Designing a minibinder for ribosomal protein uL24

The target was large ribosomal subunit protein uL24 from Xylella fastidiosa.

Target sequence: MASRIKKGDQVIVIAGKDKGKQGEIIRIDGHRVVVSNVNFVKRHTKPNPQRGISGGLIDREAPIHVSNIKILNPMTGKGDRVGFKILGDGCKLRIFRSTGEVIGA

Starting binder sequence: GSGEEEEALVEYYAAYTYEQARYAMEQGRDKAFTNPKAMEALLERMEEIVEDLEEMIEDEPENYSEEYREEFRAFKALYERQKALFEARQAQ

Backbone model:
Amino acid sequence: MASRIKKGDQVIVIAGKDKGKQGEIIRIDGHRVVVSNVNFVKRHTKPNPQRGISGGLIDREAPIHVSNIKILNPMTGKGDRVGFKILGDGCKLRIFRSTGEVIGA
Amino acid sequence: GSGEEEEALVEYYAAYTYEQARYAMEQGRDKAFTNPKAMEALLERMEEIVEDLEEMIEDEPENYSEEYREEFRAFKALYERQKALFEARQAQ
Repeated sequence: MASRIKKGDQVIVIAGKDKGKQGEIIRIDGHRVVVSNVNFVKRHTKPNPQRGISGGLIDREAPIHVSNIKILNPMTGKGDRVGFKILGDGCKLRIFRSTGEVIGA
Repeated sequence: GSGEEEEALVEYYAAYTYEQARYAMEQGRDKAFTNPKAMEALLERMEEIVEDLEEMIEDEPENYSEEYREEFRAFKALYERQKALFEARQAQ
């Protein structure tokens, strides 16, 4: 999972109730990902004054299936697939398949 | 017209999640079972899911439990069975 998509990647939701939303991958857990501002659910959270947590029902992003997202290609504004470019020293770079541009910097 | 309705069906099923597609095919009661254009669209979405997950699992097999890989194989088999049934019905 980590080699095709990574924490911090910009993605677009292509399926489900949040289709069309864009966000950053916060966490990856196997076939599930948590994306910023996507799939909010309410959680009963116990108060923890030492950490400043007052408790109650708090909205939190919940995991979604990895097939519900695509990496966001900033050149096209659309969801894309991840490809790889192998450098002369054997290192892999992630690329956008539609344009060939390197993902990230 | 029928072109706009067909496009809406494609967009509707293109937004199906893994869970929605699995449930629809397992229960056999989705509108796709009575509308060939809807079934074609659902099958296309399932094909996309299968292709994407196959790539991810093949590249990083250690990130997927054996239980999940078995679950995925069942999903792929469900897709293949439903595709074959659909194609057989269209050939009649």

All structures and binding outcomes here were predicted by computer, and none was measured.

1. Once E19R+E55I was made, the predicted interaction with the target was severely undermined, and no reliable complex emerged. In the starting design, binder E19 in helix 2 had formed a salt bridge with target R32, and E55 in helix 3 with target R81 and R97. Reversing one charge and erasing the other probably spoiled the match to these arginines, though neither substitution was tested alone.

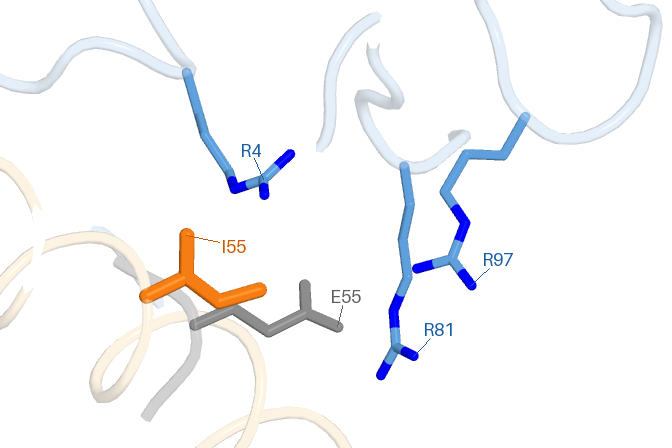
Binder E55I beside target R4, R81 and R97, with the old side chain gray, the new one orange and target residues blue. These views use one predicted model apiece and draw its polar contacts as dashes; the text counts only contacts that most of the models share.

2. The predicted effect of Y16F+L53F was strongly unfavorable for binding. Binder loop residue 16 only grazed target A15 before and after, while F53 in helix 3 lay against target H65 as leucine had. Elsewhere, binder D52 lost its salt bridge to target K70, and binder Y68 its hydrogen bond to H65. The bulkier ring may have displaced its neighbors.

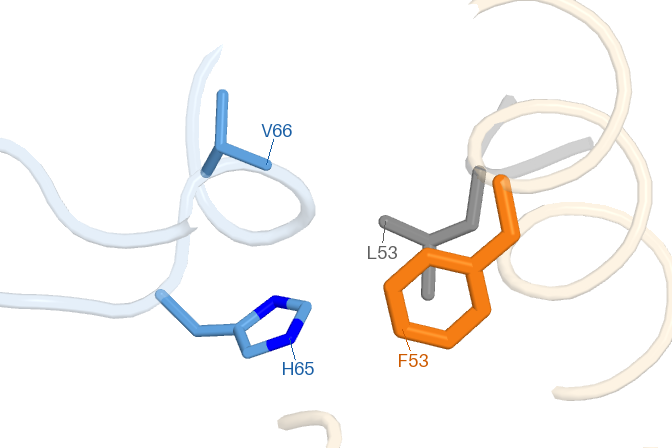
Binder L53F beside target H65 and V66.

3. The modelled interface after T17S+Y68D was plausibly more stable, and this variant became the working design. Binder loop residue 17, now lacking a methyl group, kept its contact with target A15 but left target N68, which gained hydrogen bonds to binder E19 and the Y18 backbone. In helix 4, Y68 had rested on target H31 and hydrogen-bonded to H65, whereas D68 only brushed G30 and H31. Binder L53 reached H31, although the D52 bridge to target K70 and the E60 bond to target S3 disappeared. The smaller side chains may together have allowed better seating.

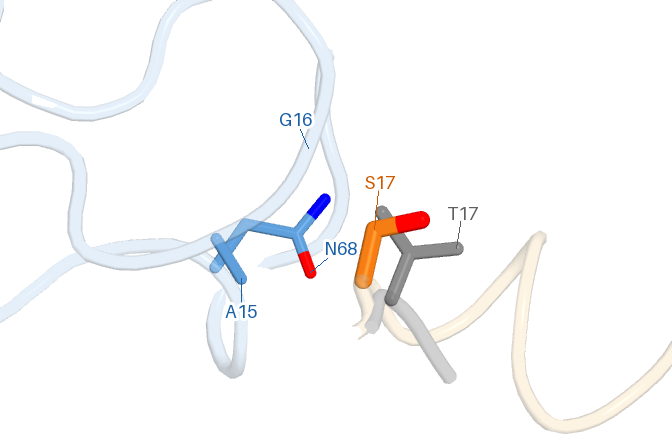
Binder T17S beside target A15, G16 and N68.

4. Y16K+E55D left the binder's predicted hold looser than in the working design. Binder K16 made only glancing contact with target A15 and G16. Binder E55 had been forming salt bridges with target R4 and R81, but D55 scarcely reached R4. Aspartate is one methylene shorter than glutamate, so reach may have mattered as well as charge.

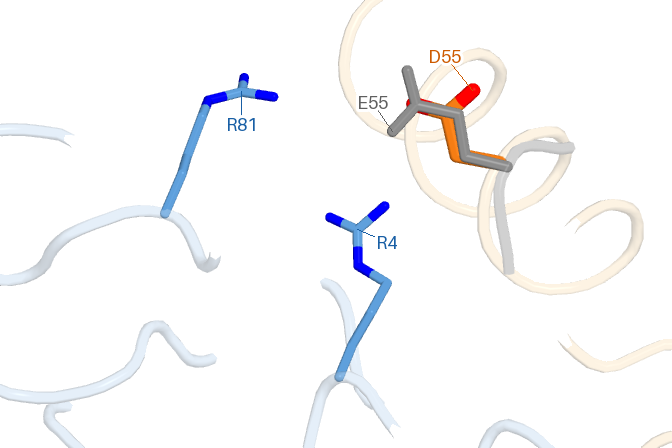
Binder E55D beside target R4 and R81.

5. With A21V+L53R, the predicted interaction was strengthened, and both substitutions were carried into the working design. Binder position 21 in helix 2 had no persistent target contact in either form. R53 kept leucine's packing against target H31 and H65, extended it to V66 and added a hydrogen bond to H31, as suits a long side chain with a polar tip. Binder D68 also settled against H31, forming a backbone hydrogen bond, while binder M56 shifted from target V66 to S3. A contribution from V21 could not be excluded.

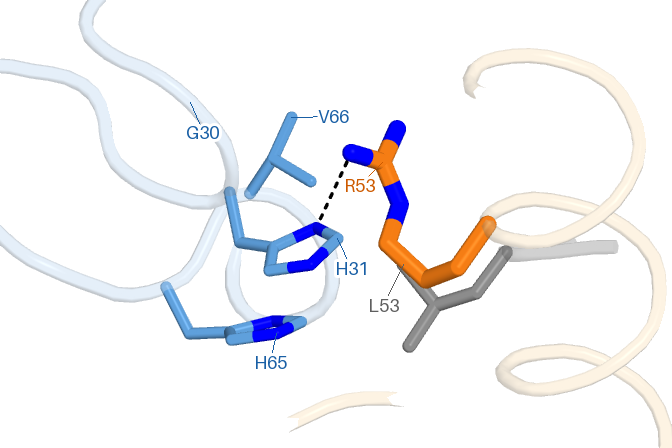
Binder L53R beside target G30, H31, H65 and V66.

6. The computed effect of R53A+D59G was roughly neutral for binding, and the working design was retained. Binder A53 gave up the arginine's contacts with target H31, H65 and V66, while position 59 in helix 3 stayed at the fringe of target M1. Binder E48 and D52 gained salt bridges to target R81, and E60 a hydrogen bond to target S3. These may have compensated, suggesting that R53 was not indispensable.

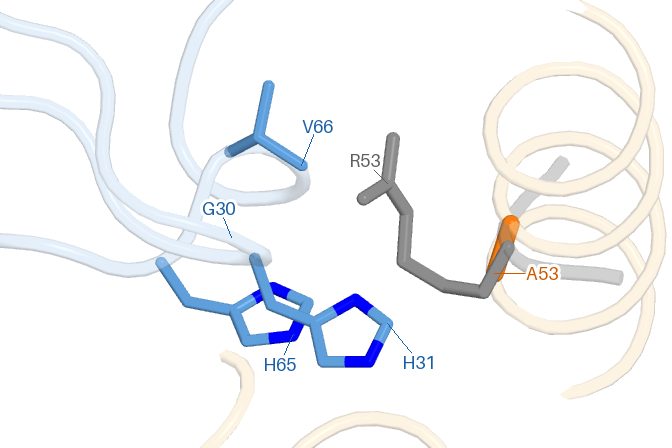
Binder R53A beside target G30, H31, H65 and V66.

7. After S17V+R53L, the modelled interface was plausibly far less stable. Binder V17 touched target N68 as well as A15, much as threonine had, and binder E19 lost its hydrogen bond to N68. Binder L53 still lay against target H31 and H65, but the hydrogen bonds to H31 from position 53 and the D68 backbone were gone. A branched residue at 17 may have crowded N68.

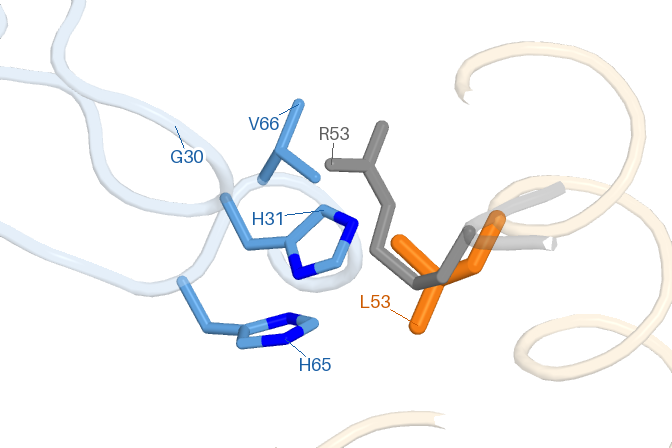
Binder R53L beside target G30, H31, H65 and V66.

8. R45V+E71F left the predicted hold much looser, with no dependable binding arrangement. Binder R45 in helix 3 had hydrogen-bonded to target N68 and the S67 backbone, and E71 in helix 4 had paired with target R32. Neither hydrophobic replacement could supply such polar interactions, and either loss might have been responsible.

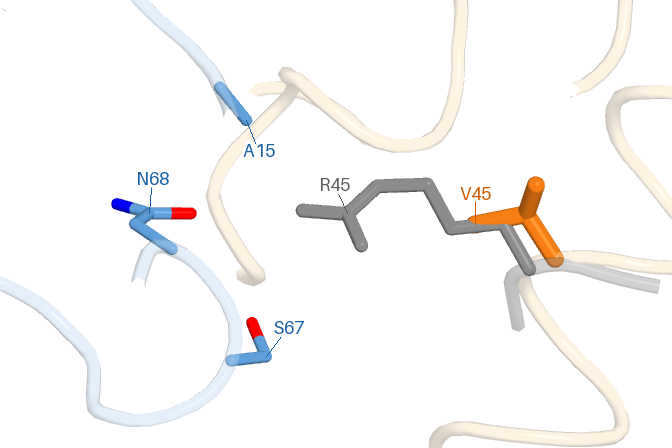
Binder R45V beside target A15, S67 and N68, with the variant laid onto the earlier design's pose.

9. Once S17D+R45V was introduced, the predicted interaction was greatly weakened, and the binder could not be placed reliably. Aspartate put a charge where binder S17 had fitted against target A15, and valine again removed the groups that bonded to target S67 and N68. The recurrence of R45V pointed to the importance of that arginine, without clearing its partner substitutions.

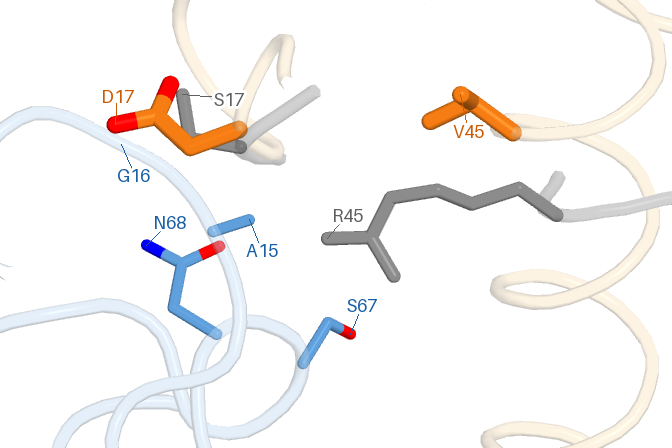
Binder S17D+R45V beside target A15, G16, S67 and N68.

10. In the prediction, R53L+E71Y was unfavorable for binding. Binder L53 kept contact with target H31 and H65 but lost V66 and the hydrogen bond to H31, from which binder D68 also withdrew. Binder Y71 found no lasting partner in place of the glutamate's salt bridge to target R32. Binder E19 took up R32 instead, apparently without making good the combined losses.

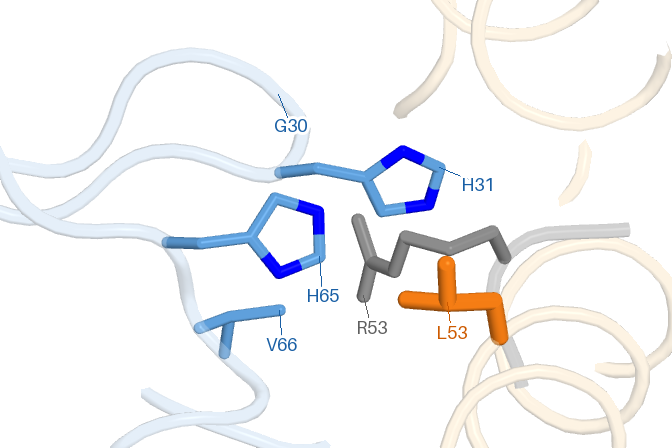
Binder R53L beside target G30, H31, H65 and V66.

11. The predicted interface after Y18A+E55I was plausibly much less stable, and no trustworthy complex was obtained. Binder Y18 in helix 2 had packed against target H65, with its backbone bonded to N68, while E55 had lain against target M1 and paired with R4. Alanine could in principle keep a backbone bond, so the missing ring and missing charge were the likelier causes.

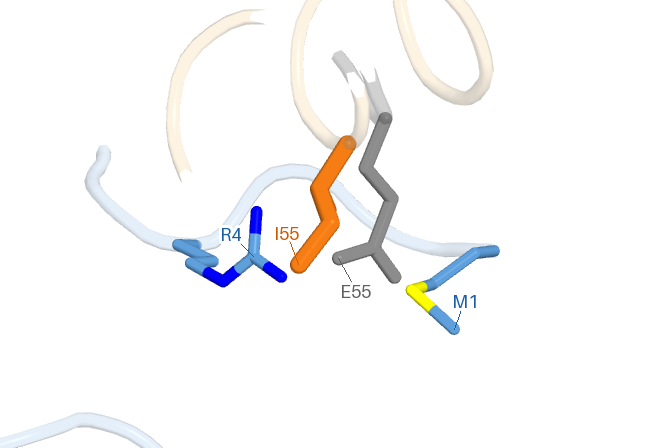
Binder E55I beside target M1 and R4, with the variant laid onto the earlier design's pose.

12. D52M+N63L left the computed hold far looser. Binder D52 in helix 3 had no steady partner in the working design, whereas M52 pressed against target S67. Loop residue 63 remained marginal to target G30. Binder R53 lost H31 and V66, even as binder E48 and E55 gained salt bridges to target K70, R81 and R97. Methionine may have shifted helix 3, and the added ion pairs did not offset the change.

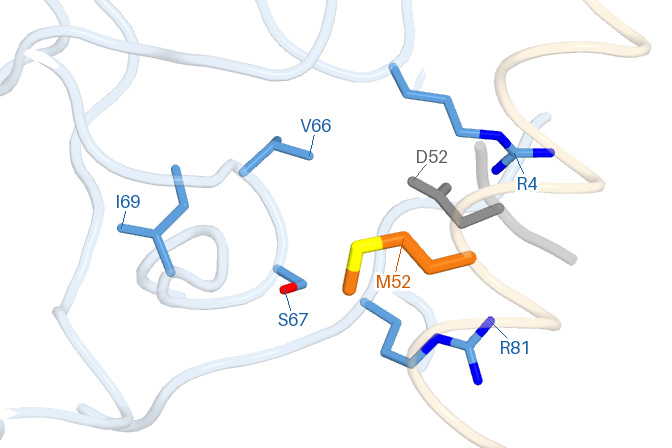
Binder D52M beside target R4, V66, S67, I69 and R81.

13. With Y18D+E55K, the predicted interaction was badly undermined, leaving no credible docked structure. Aspartate replaced the binder ring that had lain against target H65, and lysine put a positive charge where binder E55 had paired with target R4. Lost packing and charge repulsion were both reasonable explanations.

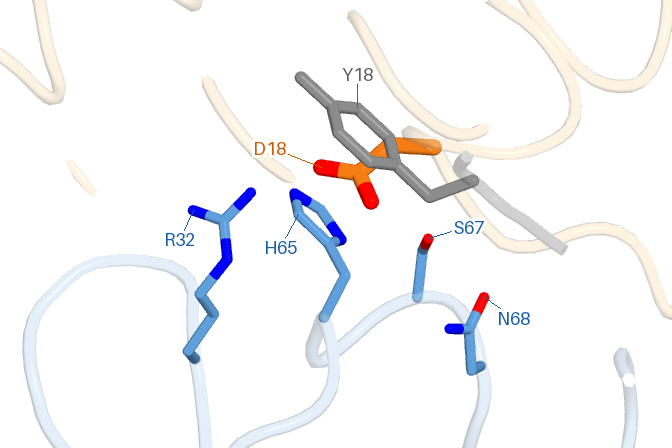
Binder Y18D beside target R32, H65, S67 and N68, with the variant laid onto the earlier design's pose.

14. The modelled effect of Q20D+Y64M was markedly unfavorable for binding. Binder position 20 in helix 2 only skimmed target G16 either way. The loop residue Y64 had covered target G30 and H31, but M64 made no sustained contact, and binder D68 lost its backbone bond to H31. A flat ring probably suited this surface better than a flexible chain, and new salt bridges to target K70 and R81 did not compensate.

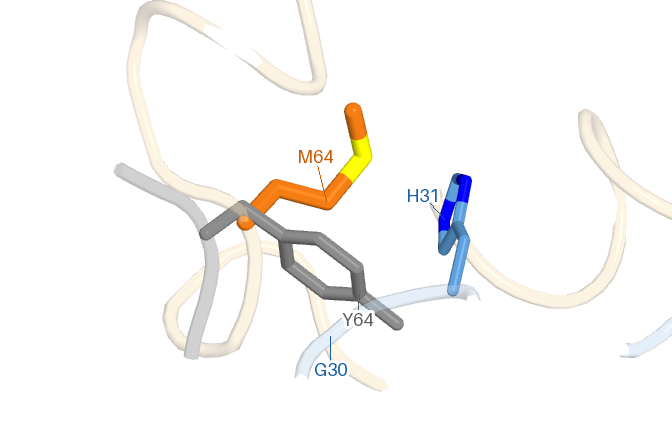
Binder Y64M beside target G30 and H31.

15. After A15S+R53L, the modelled interface was plausibly as stable as before, and the working design stood. Binder S15 in helix 1 preserved alanine's backbone hydrogen bond with target G16 and its packing against K19, adding a hydrogen bond to K19. Binder L53 again lost the bond to target H31, while binder D52 and E55 gained bridges to target R81 and R97. Unless these gains masked its cost, R53L was tolerable, which cast suspicion on S17V and E71Y in trials 7 and 10.

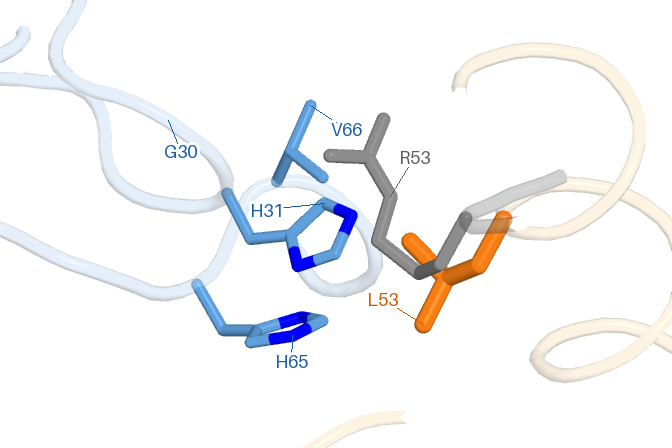
Binder R53L beside target G30, H31, H65 and V66.

16. R53E+E71S left the predicted hold looser. Binder E53 touched and hydrogen-bonded to target H65 but abandoned H31 and V66, and binder I57 and the D68 backbone lost their contacts with H31. Binder S71 merely brushed H31 and could not replace the salt bridge to target R32. As in trial 10, losing that bridge accompanied a setback, although position 53 changed both times.

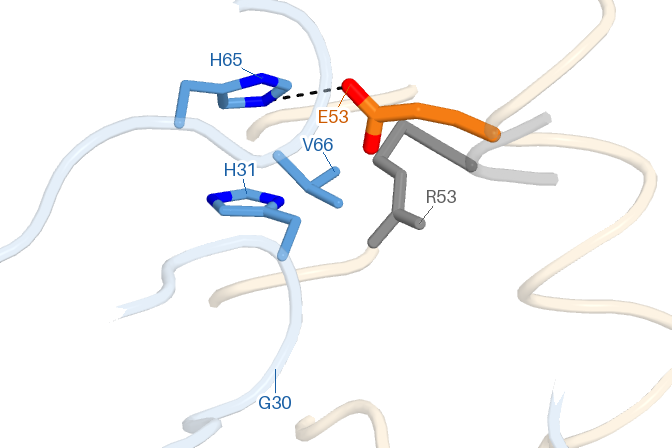
Binder R53E beside target G30, H31, H65 and V66.

17. Once A15I+D59I was made, the predicted interaction was sharply weakened, and no convincing pose remained. Binder A15 had sat against target K19, close enough to G16 for a hydrogen bond between backbones, whereas binder D59 had hardly touched target M1. Bulky, branched isoleucine at 15 probably obstructed that close approach, though D59I may have contributed.

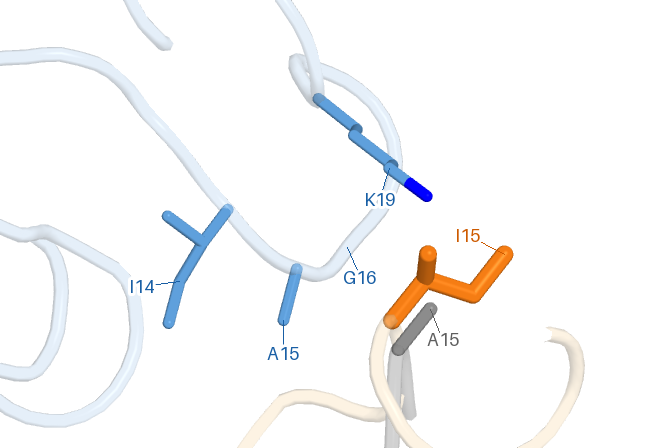
Binder A15I beside target I14, A15, G16 and K19.

The best design overall came from trial 5 and carried T17S+A21V+L53R+Y68D. It had a confidently modelled interface and was predicted to bind far better than the starting design.

Final binder sequence: GSGEEEEALVEYYAAYSYEQVRYAMEQGRDKAFTNPKAMEALLERMEEIVEDREEMIEDEPENYSEEDREEFRAFKALYERQKALFEARQAQ

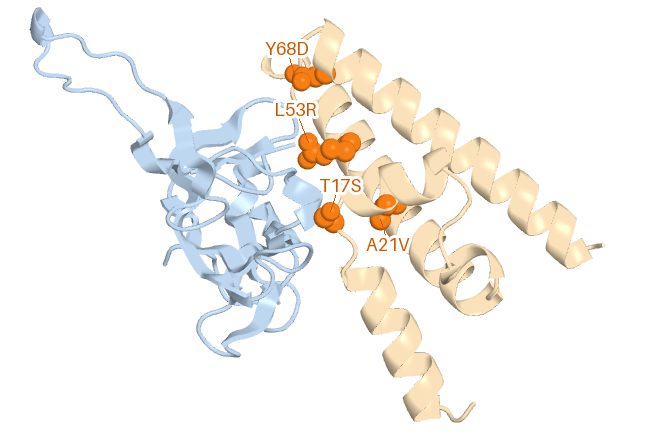
The whole final complex, with the target pale blue, the binder pale orange and side chains that differ from the start as orange spheres.

Because substitutions came in pairs, the preferences at single positions are inferences. Against target A15, G16 and K19, the predictions favored small binder residues: alanine or serine at 15 and serine at 17. Along target H65, S67 and N68, they favored an aromatic ring at binder 18, hydrogen bonding from E19 and R45, and packing from I49. Around target G30 and H31, they favored binder Y64, supported by I57 and D68. Arginine at binder 53 linked target H31, H65 and V66, although alanine and leucine were each tolerated in one pairing. Glutamates at binder 55 and 71 suited target R4 and R32, with binder M56 packing against target S3 and R4.

The predictions argued against branched side chains at binder 15 and 17, added bulk at 52, phenylalanine at 53, and loss of the rings at 18 and 64 or the arginine at 45. They also disfavored shortening, neutralizing or reversing the acid at 55, and removing the one at 71. Extra salt bridges to target K70, R81 and R97 did not reliably improve predicted binding, and a close fit around target H31 and N68 appeared to matter more.